# Pairing a minibinder with a strand of Cas6

An exposed β-strand poses a particular chemical problem. Its backbone offers hydrogen bonds that water already satisfies, and here its side chains mix leucines and an isoleucine with glutamine, glutamate and lysine. A partner has to replace that water and cover the greasy patches without stranding the polar groups between them.

The target is the CRISPR-associated endoribonuclease Cas6 from Campylobacterota, possibly a single domain of it, and the binder has 64 residues. Every structure and every statement about binding here comes from computational prediction, not measurement.

Target sequence: MKYFELKCTSYIKKNIELNNSFDILSSYINFSFTKDENLKKLHEKNDFKNYCFGNFYPIEKDKIYKSGNTYEFIIRSLDEESIYTLQRILRENINNSYLQVLQATKKEVKQFFISELYTITPTITTVKDENNKSIFWTVPKDGDILKLQEQLQNNLLKKYENFYNEKLEPTQNFIQLLEIKNQKPQSIFFTKKSDEKQIKVRLFGNKFKIVPNEDEVSQKLAFVALGCGLGEKQSYGGGFCLWK

Starting binder: MRVRFSDLKKLDPDSPEFREALRIYFAQTLGVTDLTDEEVQALVDQFKALGGNAFIVYEGFRFR

Backbone model:
């Protein structure tokens, strides 16, 4: 298995508050998708995404990304062609009022043994409540640990199967150890247009450290988490992982 | 001495050997060296409830 990574150096034209940064960055990436017909069709589908992105780095002490400075963000995908197309298109998006990508460096990553995953953006997971209504799994609702474990694995299985067009046969959950890093719900904010109004939406999630199981299927799923993100809402920046 | 997760899975969860291996596993994996007997028992119970295959914990073992 392989995933592909773009490390993007961004020039900030206008101060960006941390709370608005996901919305601004996701909008920049989304607009770039619309400049290629194949990427546009892929992005407009309501399917499991085969890409993810992390937020601008580093975070400043005052939580403002400064006009005139450069910051990095990372896009990953299992799909090589999407990454090659994005590498070109991201740099062509010069009219955004907040940022311009100056450089996008591509990297191919072959599958390797993953000792530890950790999320640097909130992982968004939805579960069904007792009324079959979709809700966010967050602290302090820790009584539903089994639902969390199942949903994290099921999401990764679907991402794998949708991209590779083959089924995995897990004998166990991919998680050996999961540590919940946050005491309070973590948020991703974005703006949604509804009925001629701009509505600010808040997604709730958690930050995790995960030690994956060592078997072949578990390691494949852990690798999918690196390439596609952990949990849901990757198009908004959810579940971007690093490894150790 | 290091304890791998596979080593834990071979031990009887109700044994003193499992409890000792568990303390080493959490020390090396999370840097947690001060688990109480009550916390160890809670981890044993959770391990069994998760089918002898996983741990799911809060940072610093804040059980609410």
């Amino acid at each position: 298995m392989k995933y592909f990574e773009l490390k993007c150096t961004s020039y900030i034209k206008k101060n960006i508050e941390l709370n608005n940064s996901f919305d601004i960055l996701s909008s920049y990436i989304n607009f770039s998708f619309t400049k290629d017909e194949n990427l546009k069709k892929l992005h407009e589908k309501n399917d499991f995404k085969n890409y993810c992105f992390g937020n601008f780095y580093p975070i400043e002490k005052d939580k403002i990304y400064k006009s005139g400075n450069t910051y990095e963000f990372i896009i990953r995908s299992l799909d090589e062609e999407s990454i090659y197309t994005l590498q070109r298109i991201l740099r062509e998006n010069i009219n955004n009022s907040y940022l311009q990508v100056l450089q996008a460096t591509k990297k191919e990553v072959k599958q390797f043994f993953i000792s530890e995953l950790y999320t640097i953006t909130p992982t968004i997971t939805t579960v069904k409540d007792e009324n079959n209504k979709s809700i966010f799994w967050t602290v302090p609702k820790d009584g539903d640990i089994l639902k969390l474990q199942e949903q994290l694995q099921n999401n990764l299985l679907k991402k794998y199967e949708n991209f590779y067009n083959e089924k995995l046969e897990p004998t166990q959950n991919f998680i050996q150890l999961l540590e919940i890093k946050n005491q309070k719900p973590q948020s991703i904010f974005f703006t949604k247009k509804s009925d001629e109004k701009q509505i600010k939406v808040r997604l709730f999630g958690n930050k995790f450290k995960i030690v994956p199981n060592e078997d072949e299927v578990s390691q494949k799923l852990a690798f999918v988490a690196l390439g596609c993100g952990l949990g849901e809402k990757q198009s908004y920046g959810g579940g971007f992982c690093l490894w150790k | 001495m290091r304890v791998r997760f596979s080593d834990l899975k071979k031990l009887d969860p109700d044994s003193p050997e499992f409890r000792e291996a568990l303390r080493i596993y959490f020390a090396q994996t999370l840097g947690v060296t001060d688990l109480t007997d009550e916390e160890v028992q809670a981890l044993v119970d959770q391990f069994k409830a998760l089918g002898g295959n996983a741990f799911i914990v809060y940072e610093g073992f804040r059980f609410r």

In the starting model, the binder's strand pairs with the target's through backbone hydrogen bonds from F55, V57 and E59 to target Q176, L178 and I180. The binder's first two helices cover target Q176, L177 and E179, while binder L50 and I56 reach the target helix bearing I145, L146 and Q149. Each variant is compared with the parent sequence, meaning the best design so far, which is initially the starting binder.

## The rim of the interface

The first variant combines K9L, Y58F and R62A, and it underperforms in silico. Leucine cannot make the hydrogen bond from K9, in the first helix, to target Q172. F58 still lies against target V139 and I180 but loses the contact and hydrogen bond with D142, while position 62 has no steady partner before or after. The lost polar bonds are plausible causes, though neither is tested alone.

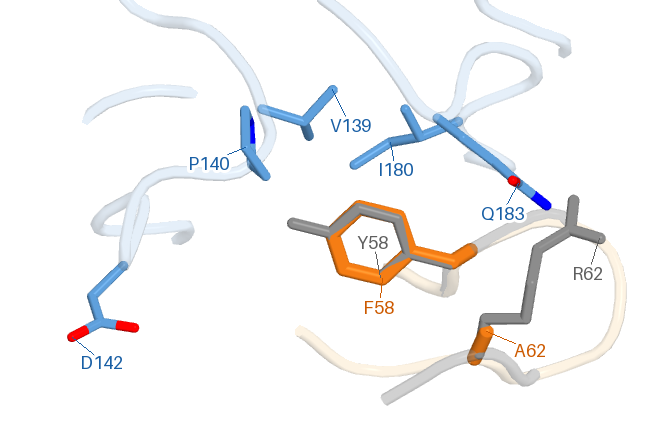
Y58F and R62A with target V139, D142 and I180, showing old side chains in gray, new ones in orange and target residues in blue. Here and below, any dashes link polar atoms that lie close in one sampled model; the discussion ignores those that don't recur across predictions.

Combining K9L with E59A and R64H also ranks lower. The bond to Q172 is again missing, and position 64 stays clear of the target. Just past the binder's strand, A59 keeps the backbone bond to target I180 and escapes the like charge of E179, but gives up the salt bridge to K181. Either that loss or K9L could be responsible.

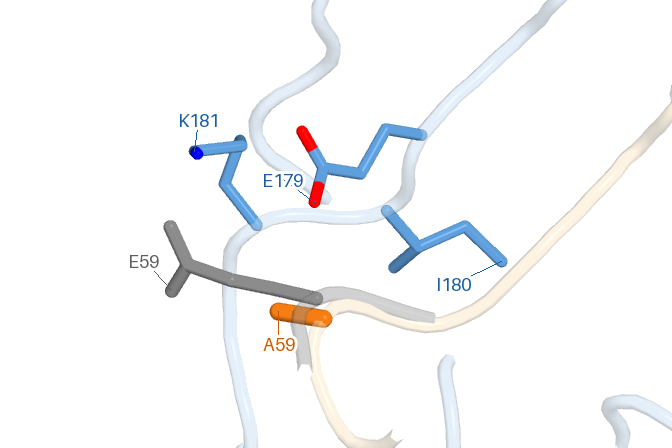
E59A beside target E179, I180 and K181.

## The paired strand and the tail

With I56Q alone, predicted binding is sharply reduced. The isoleucine sits against target I145, Q149 and L178, filling a largely hydrophobic space between helix and strand. With glutamine, the model finds no reliable placement for the binder, perhaps because an amide is costly to bury in this parent.

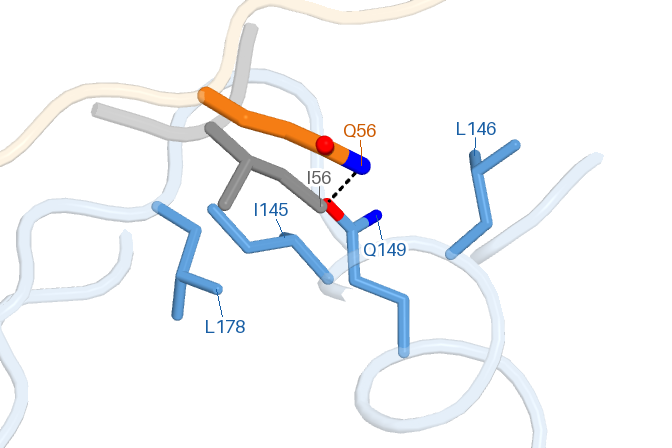
I56Q with target I145, L146, Q149 and L178.

R64H by itself is predicted to be harmless. The C-terminal arginine has no lasting target contact, and histidine only grazes target K141. This suggests that the second variant's deficit comes from its other substitutions.

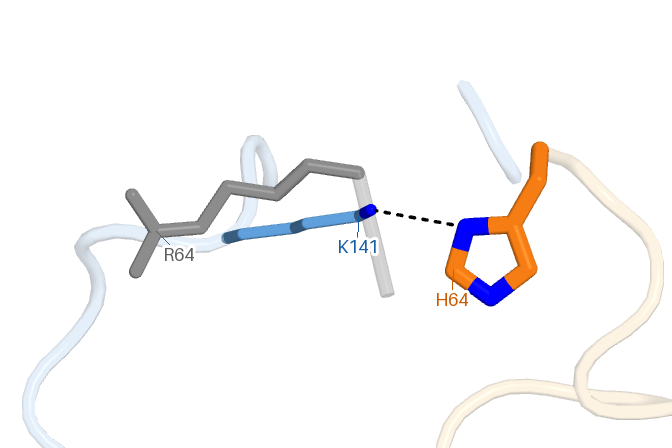
R64H near target K141, with the old binder laid onto the new pose.

For K9I, I56L and R62I together, the predicted effect is strongly negative. No dependable complex emerges, so there are no new contacts to inspect. Isoleucine at 9 cannot hydrogen-bond to target Q172, and leucine at 56 stays hydrophobic but lacks the β-branching that suits a strand. Neither can be singled out, nor can the change at 62 be cleared.

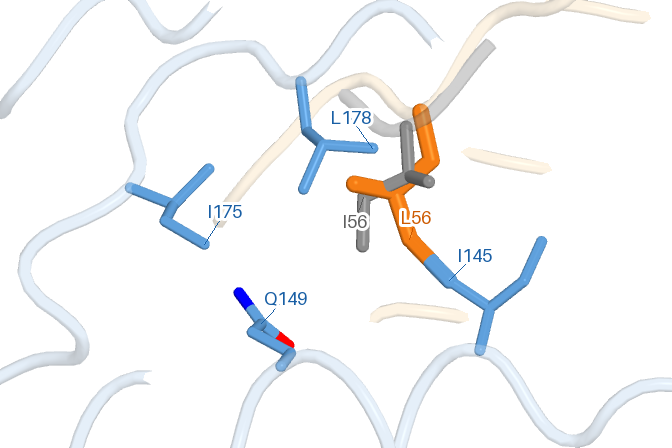
I56L among target I145, Q149, I175 and L178.

V57E ranks far lower. The valine is central to the pairing, bonding through its backbone to target L178 and I180 while its side chain rests on E179. Glutamate would put one negative charge against another there, a likely reason the docking becomes uncertain.

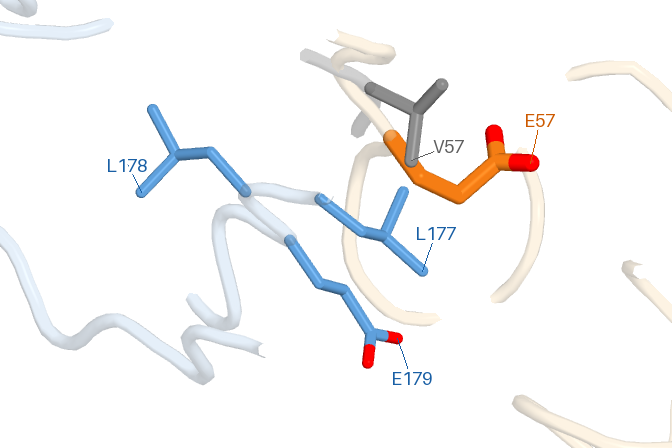
V57E opposite target L177, L178 and E179.

R64W leaves predicted binding essentially unchanged. Like the arginine, tryptophan finds no steady partner on the target, so its large ring apparently adds nothing to the interface.

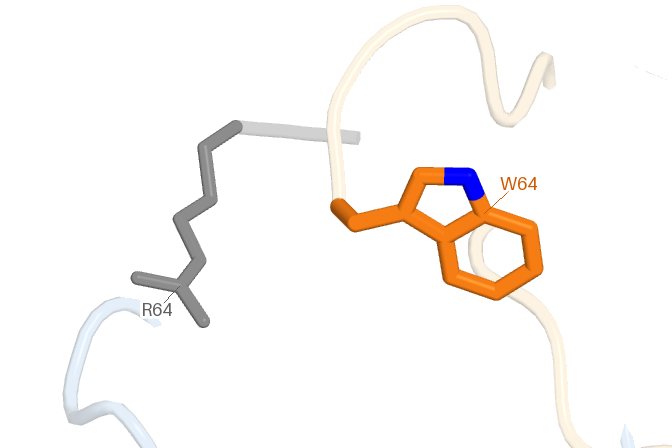
R64W, with the old binder laid onto the new pose and no target residue close enough to be drawn.

## Around target Q176 and L177

The combination of Y25W, F55M and I56S underperforms badly in silico. It removes the second-helix tyrosine that hydrogen-bonds to target Q176, replaces the ring at the start of the strand, and leaves a small polar group where I56 meets target I145 and L178. Any of these could account for the lack of a convincing complex.

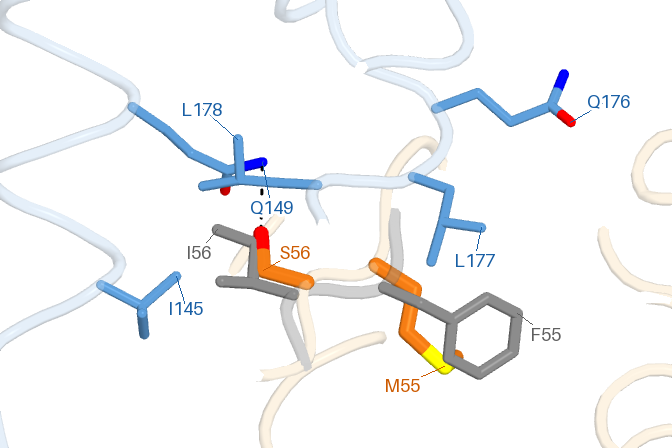
I56S and F55M with target I145, Q149, Q176, L177 and L178.

F5M, F26D and V57A are jointly predicted to be very harmful, and the binder's position is again unresolved. In the parent, F5 leans on target Q176, F26 on L177 and V57 on E179. Aspartate against a leucine is a poor chemical match, and alanine favors a strand less than valine does, but their shares of the loss are unknown.

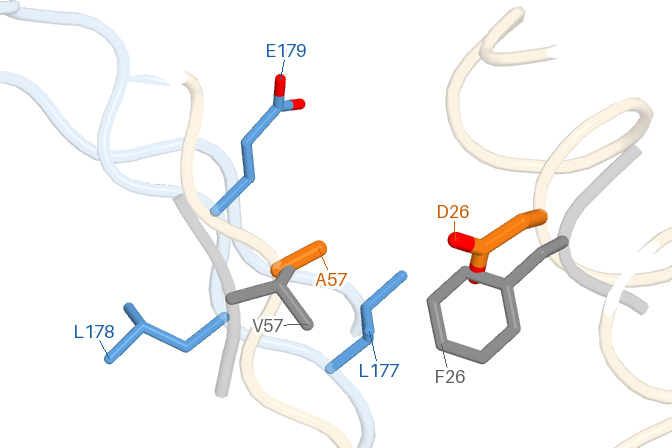
V57A and F26D facing target L177, L178 and E179.

F55Y has a negative predicted effect. Tyrosine preserves the backbone bonds to target Q176 and L178 and adds contact with L177, while binder T29 loses its own contact with that leucine. The extra hydroxyl may crowd the junction between the binder's strand and second helix.

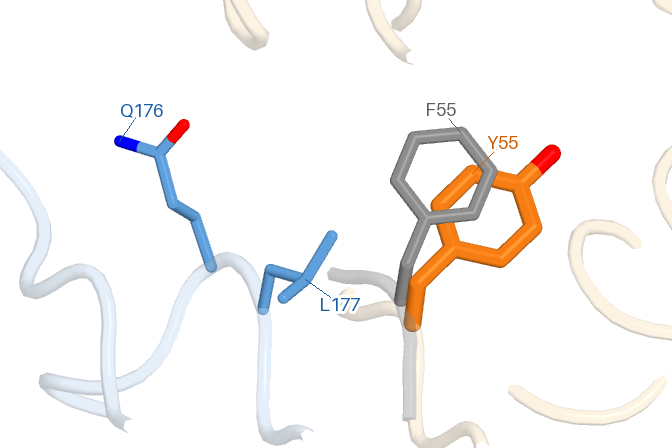
F55Y beside target Q176 and L177.

F55M, now on its own, ranks far below the parent sequence and yields no trustworthy pose. Since F55 engages the target through its backbone, the contacts do not explain this. I suspect that its ring braces the binder's strand in a way flexible methionine cannot. This substitution could by itself account for the result with Y25W and I56S.

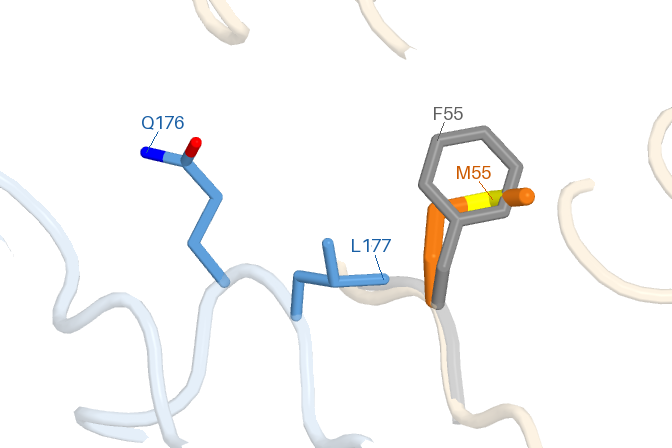
F55M beside target Q176 and L177.

## The loop, the strand and the second helix

A54S outperforms the parent sequence in silico. In the loop leading into the binder's strand, alanine only brushes target Q149, I175 and Q176, whereas serine hydrogen-bonds to Q149 and to the backbone of I175. Binder L50 also gains contact with target I145 and Q149, and binder N53 with Q172, although L30 leaves target K209. A small hydroxyl seems well suited to this polar corner, and S54 is carried into the new parent sequence.

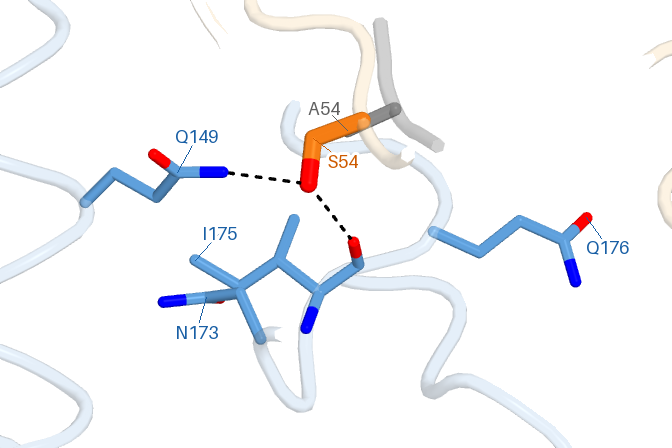
A54S with target Q149, N173, I175 and Q176.

On this parent, I56Q reduces predicted binding, though less severely than before. Glutamine lies along target I145 and L178 but loses isoleucine's contact with Q149, and binder N53 leaves Q172. S54 gains a hydrogen bond to the backbone of target Q176, and its anchoring may be why the complex now holds together.

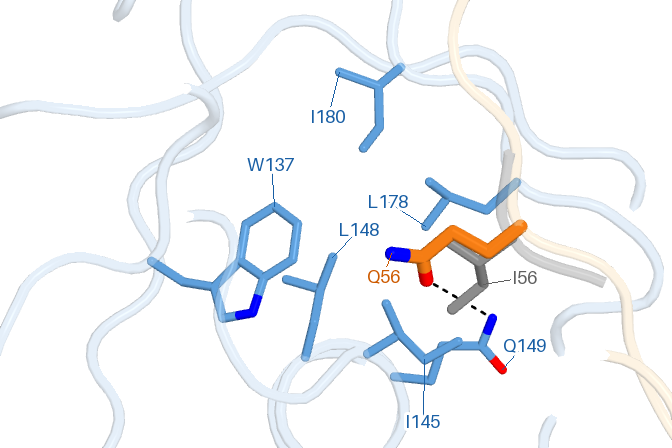
I56Q in the S54 binder, with target I145, L148, Q149, L178 and I180.

When T29V and L30K accompany I56Q, predicted binding is improved. Both additions lie in the second helix, where V29 keeps threonine's contact with target L177 using a wholly nonpolar side chain. K30 also rests on L177 and turns leucine's simple contact with target E179 into a salt bridge, despite the nearby like charge of K209. Q56 again touches target I145 and L178, and binder V57 now reaches L177.

Because I56Q alone ranks lower on the same parent, the gain appears to come from the helix pair. The salt bridge is an attractive explanation, but V29 and K30 are never separated. All three substitutions enter the parent sequence.

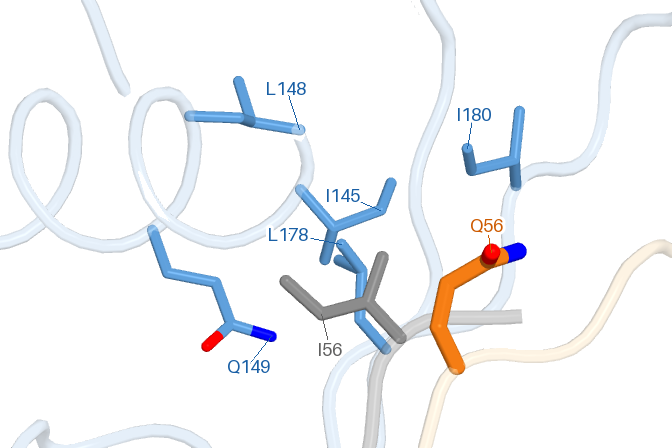
I56Q, made alongside T29V and L30K, with target I145, L148, Q149, L178 and I180.

Q56R is predicted to be harmful. Arginine keeps the contacts with target I145 and L178 and extends to I180, so it is not short of partners. More likely, a full charge is harder to accommodate among these hydrocarbon side chains than a neutral amide.

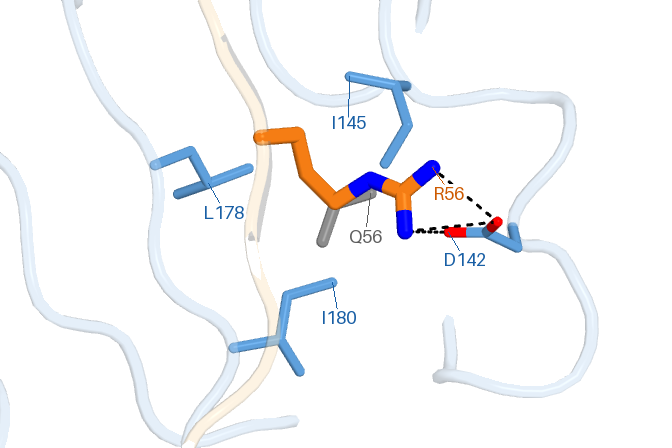
Q56R with target D142, I145, L178 and I180.

The predicted effect of S54G is strongly negative, with no secure placement of the binder. Glycine gives up the parent's hydrogen bond to target Q149 and its contact with Q176. Alanine also lacks the hydroxyl yet supports the starting complex, so added loop flexibility probably contributes as well.

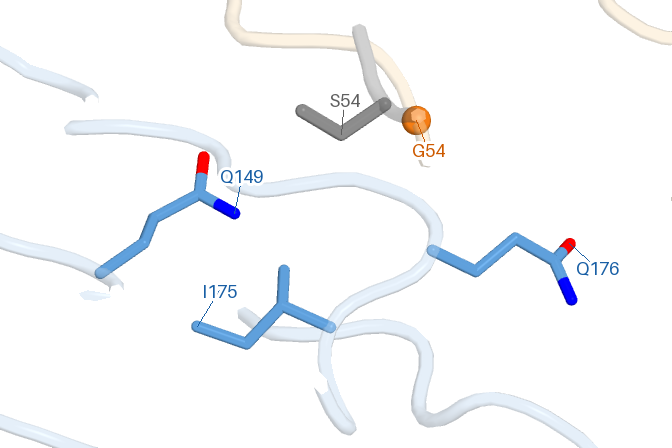
S54G near target Q149, I175 and Q176.

F55M on the current parent also ranks much lower. This time the backbone bonds to target Q176 and L178 survive, while binder S54 slips off Q176 and K30 gains a salt bridge to target E116. These shifts do not explain so large a loss, which again points to a structural role for the ring.

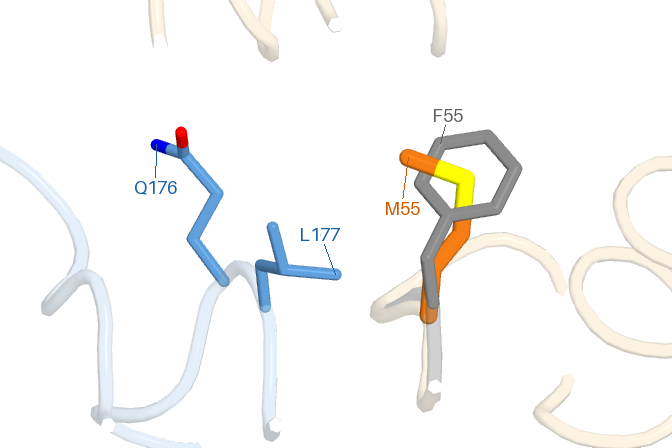
F55M in the binder carrying V29, K30, S54 and Q56, beside target Q176 and L177.

## The whole interface

The best design carries T29V, L30K, A54S and I56Q. It ranks far above the starting binder, and its interface is predicted with confidence.

Final binder: MRVRFSDLKKLDPDSPEFREALRIYFAQVKGVTDLTDEEVQALVDQFKALGGNSFQVYEGFRFR

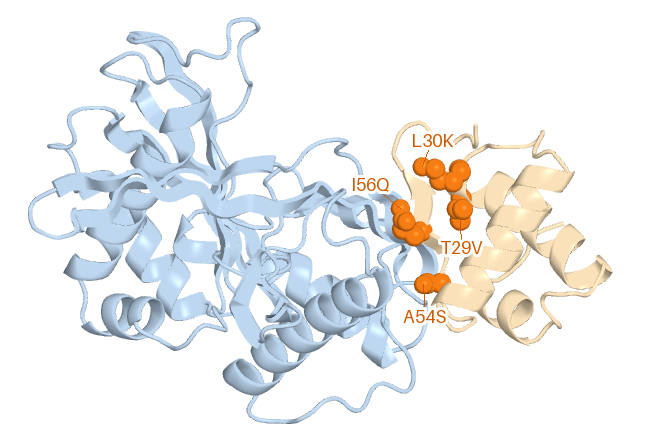
The final complex, with the target in pale blue, the binder in pale orange and the side chains that differ from the start as orange spheres.

The predictions favor a binder strand paired with target Q176, L178 and I180, with phenylalanine at binder position 55 and valine at 57. They disfavor methionine or tyrosine at 55, and an acid at 57 facing target E179. Position 56 must cover target I145 and L178. Isoleucine outranks glutamine in direct comparisons, although the best design accommodates glutamine, and arginine ranks lower than glutamine.

Around that strand, the models favor serine at binder position 54 to bond with target Q149, and strongly disfavor glycine there. In the second helix they favor V29 and K30 together, covering target L177 and pairing with E179. Binder F5, K9, Y25, F26, L50, Y58 and E59 complete the predicted interface, but none is tested alone, so keeping them is simply the cautious choice. Position 64 appears free to vary.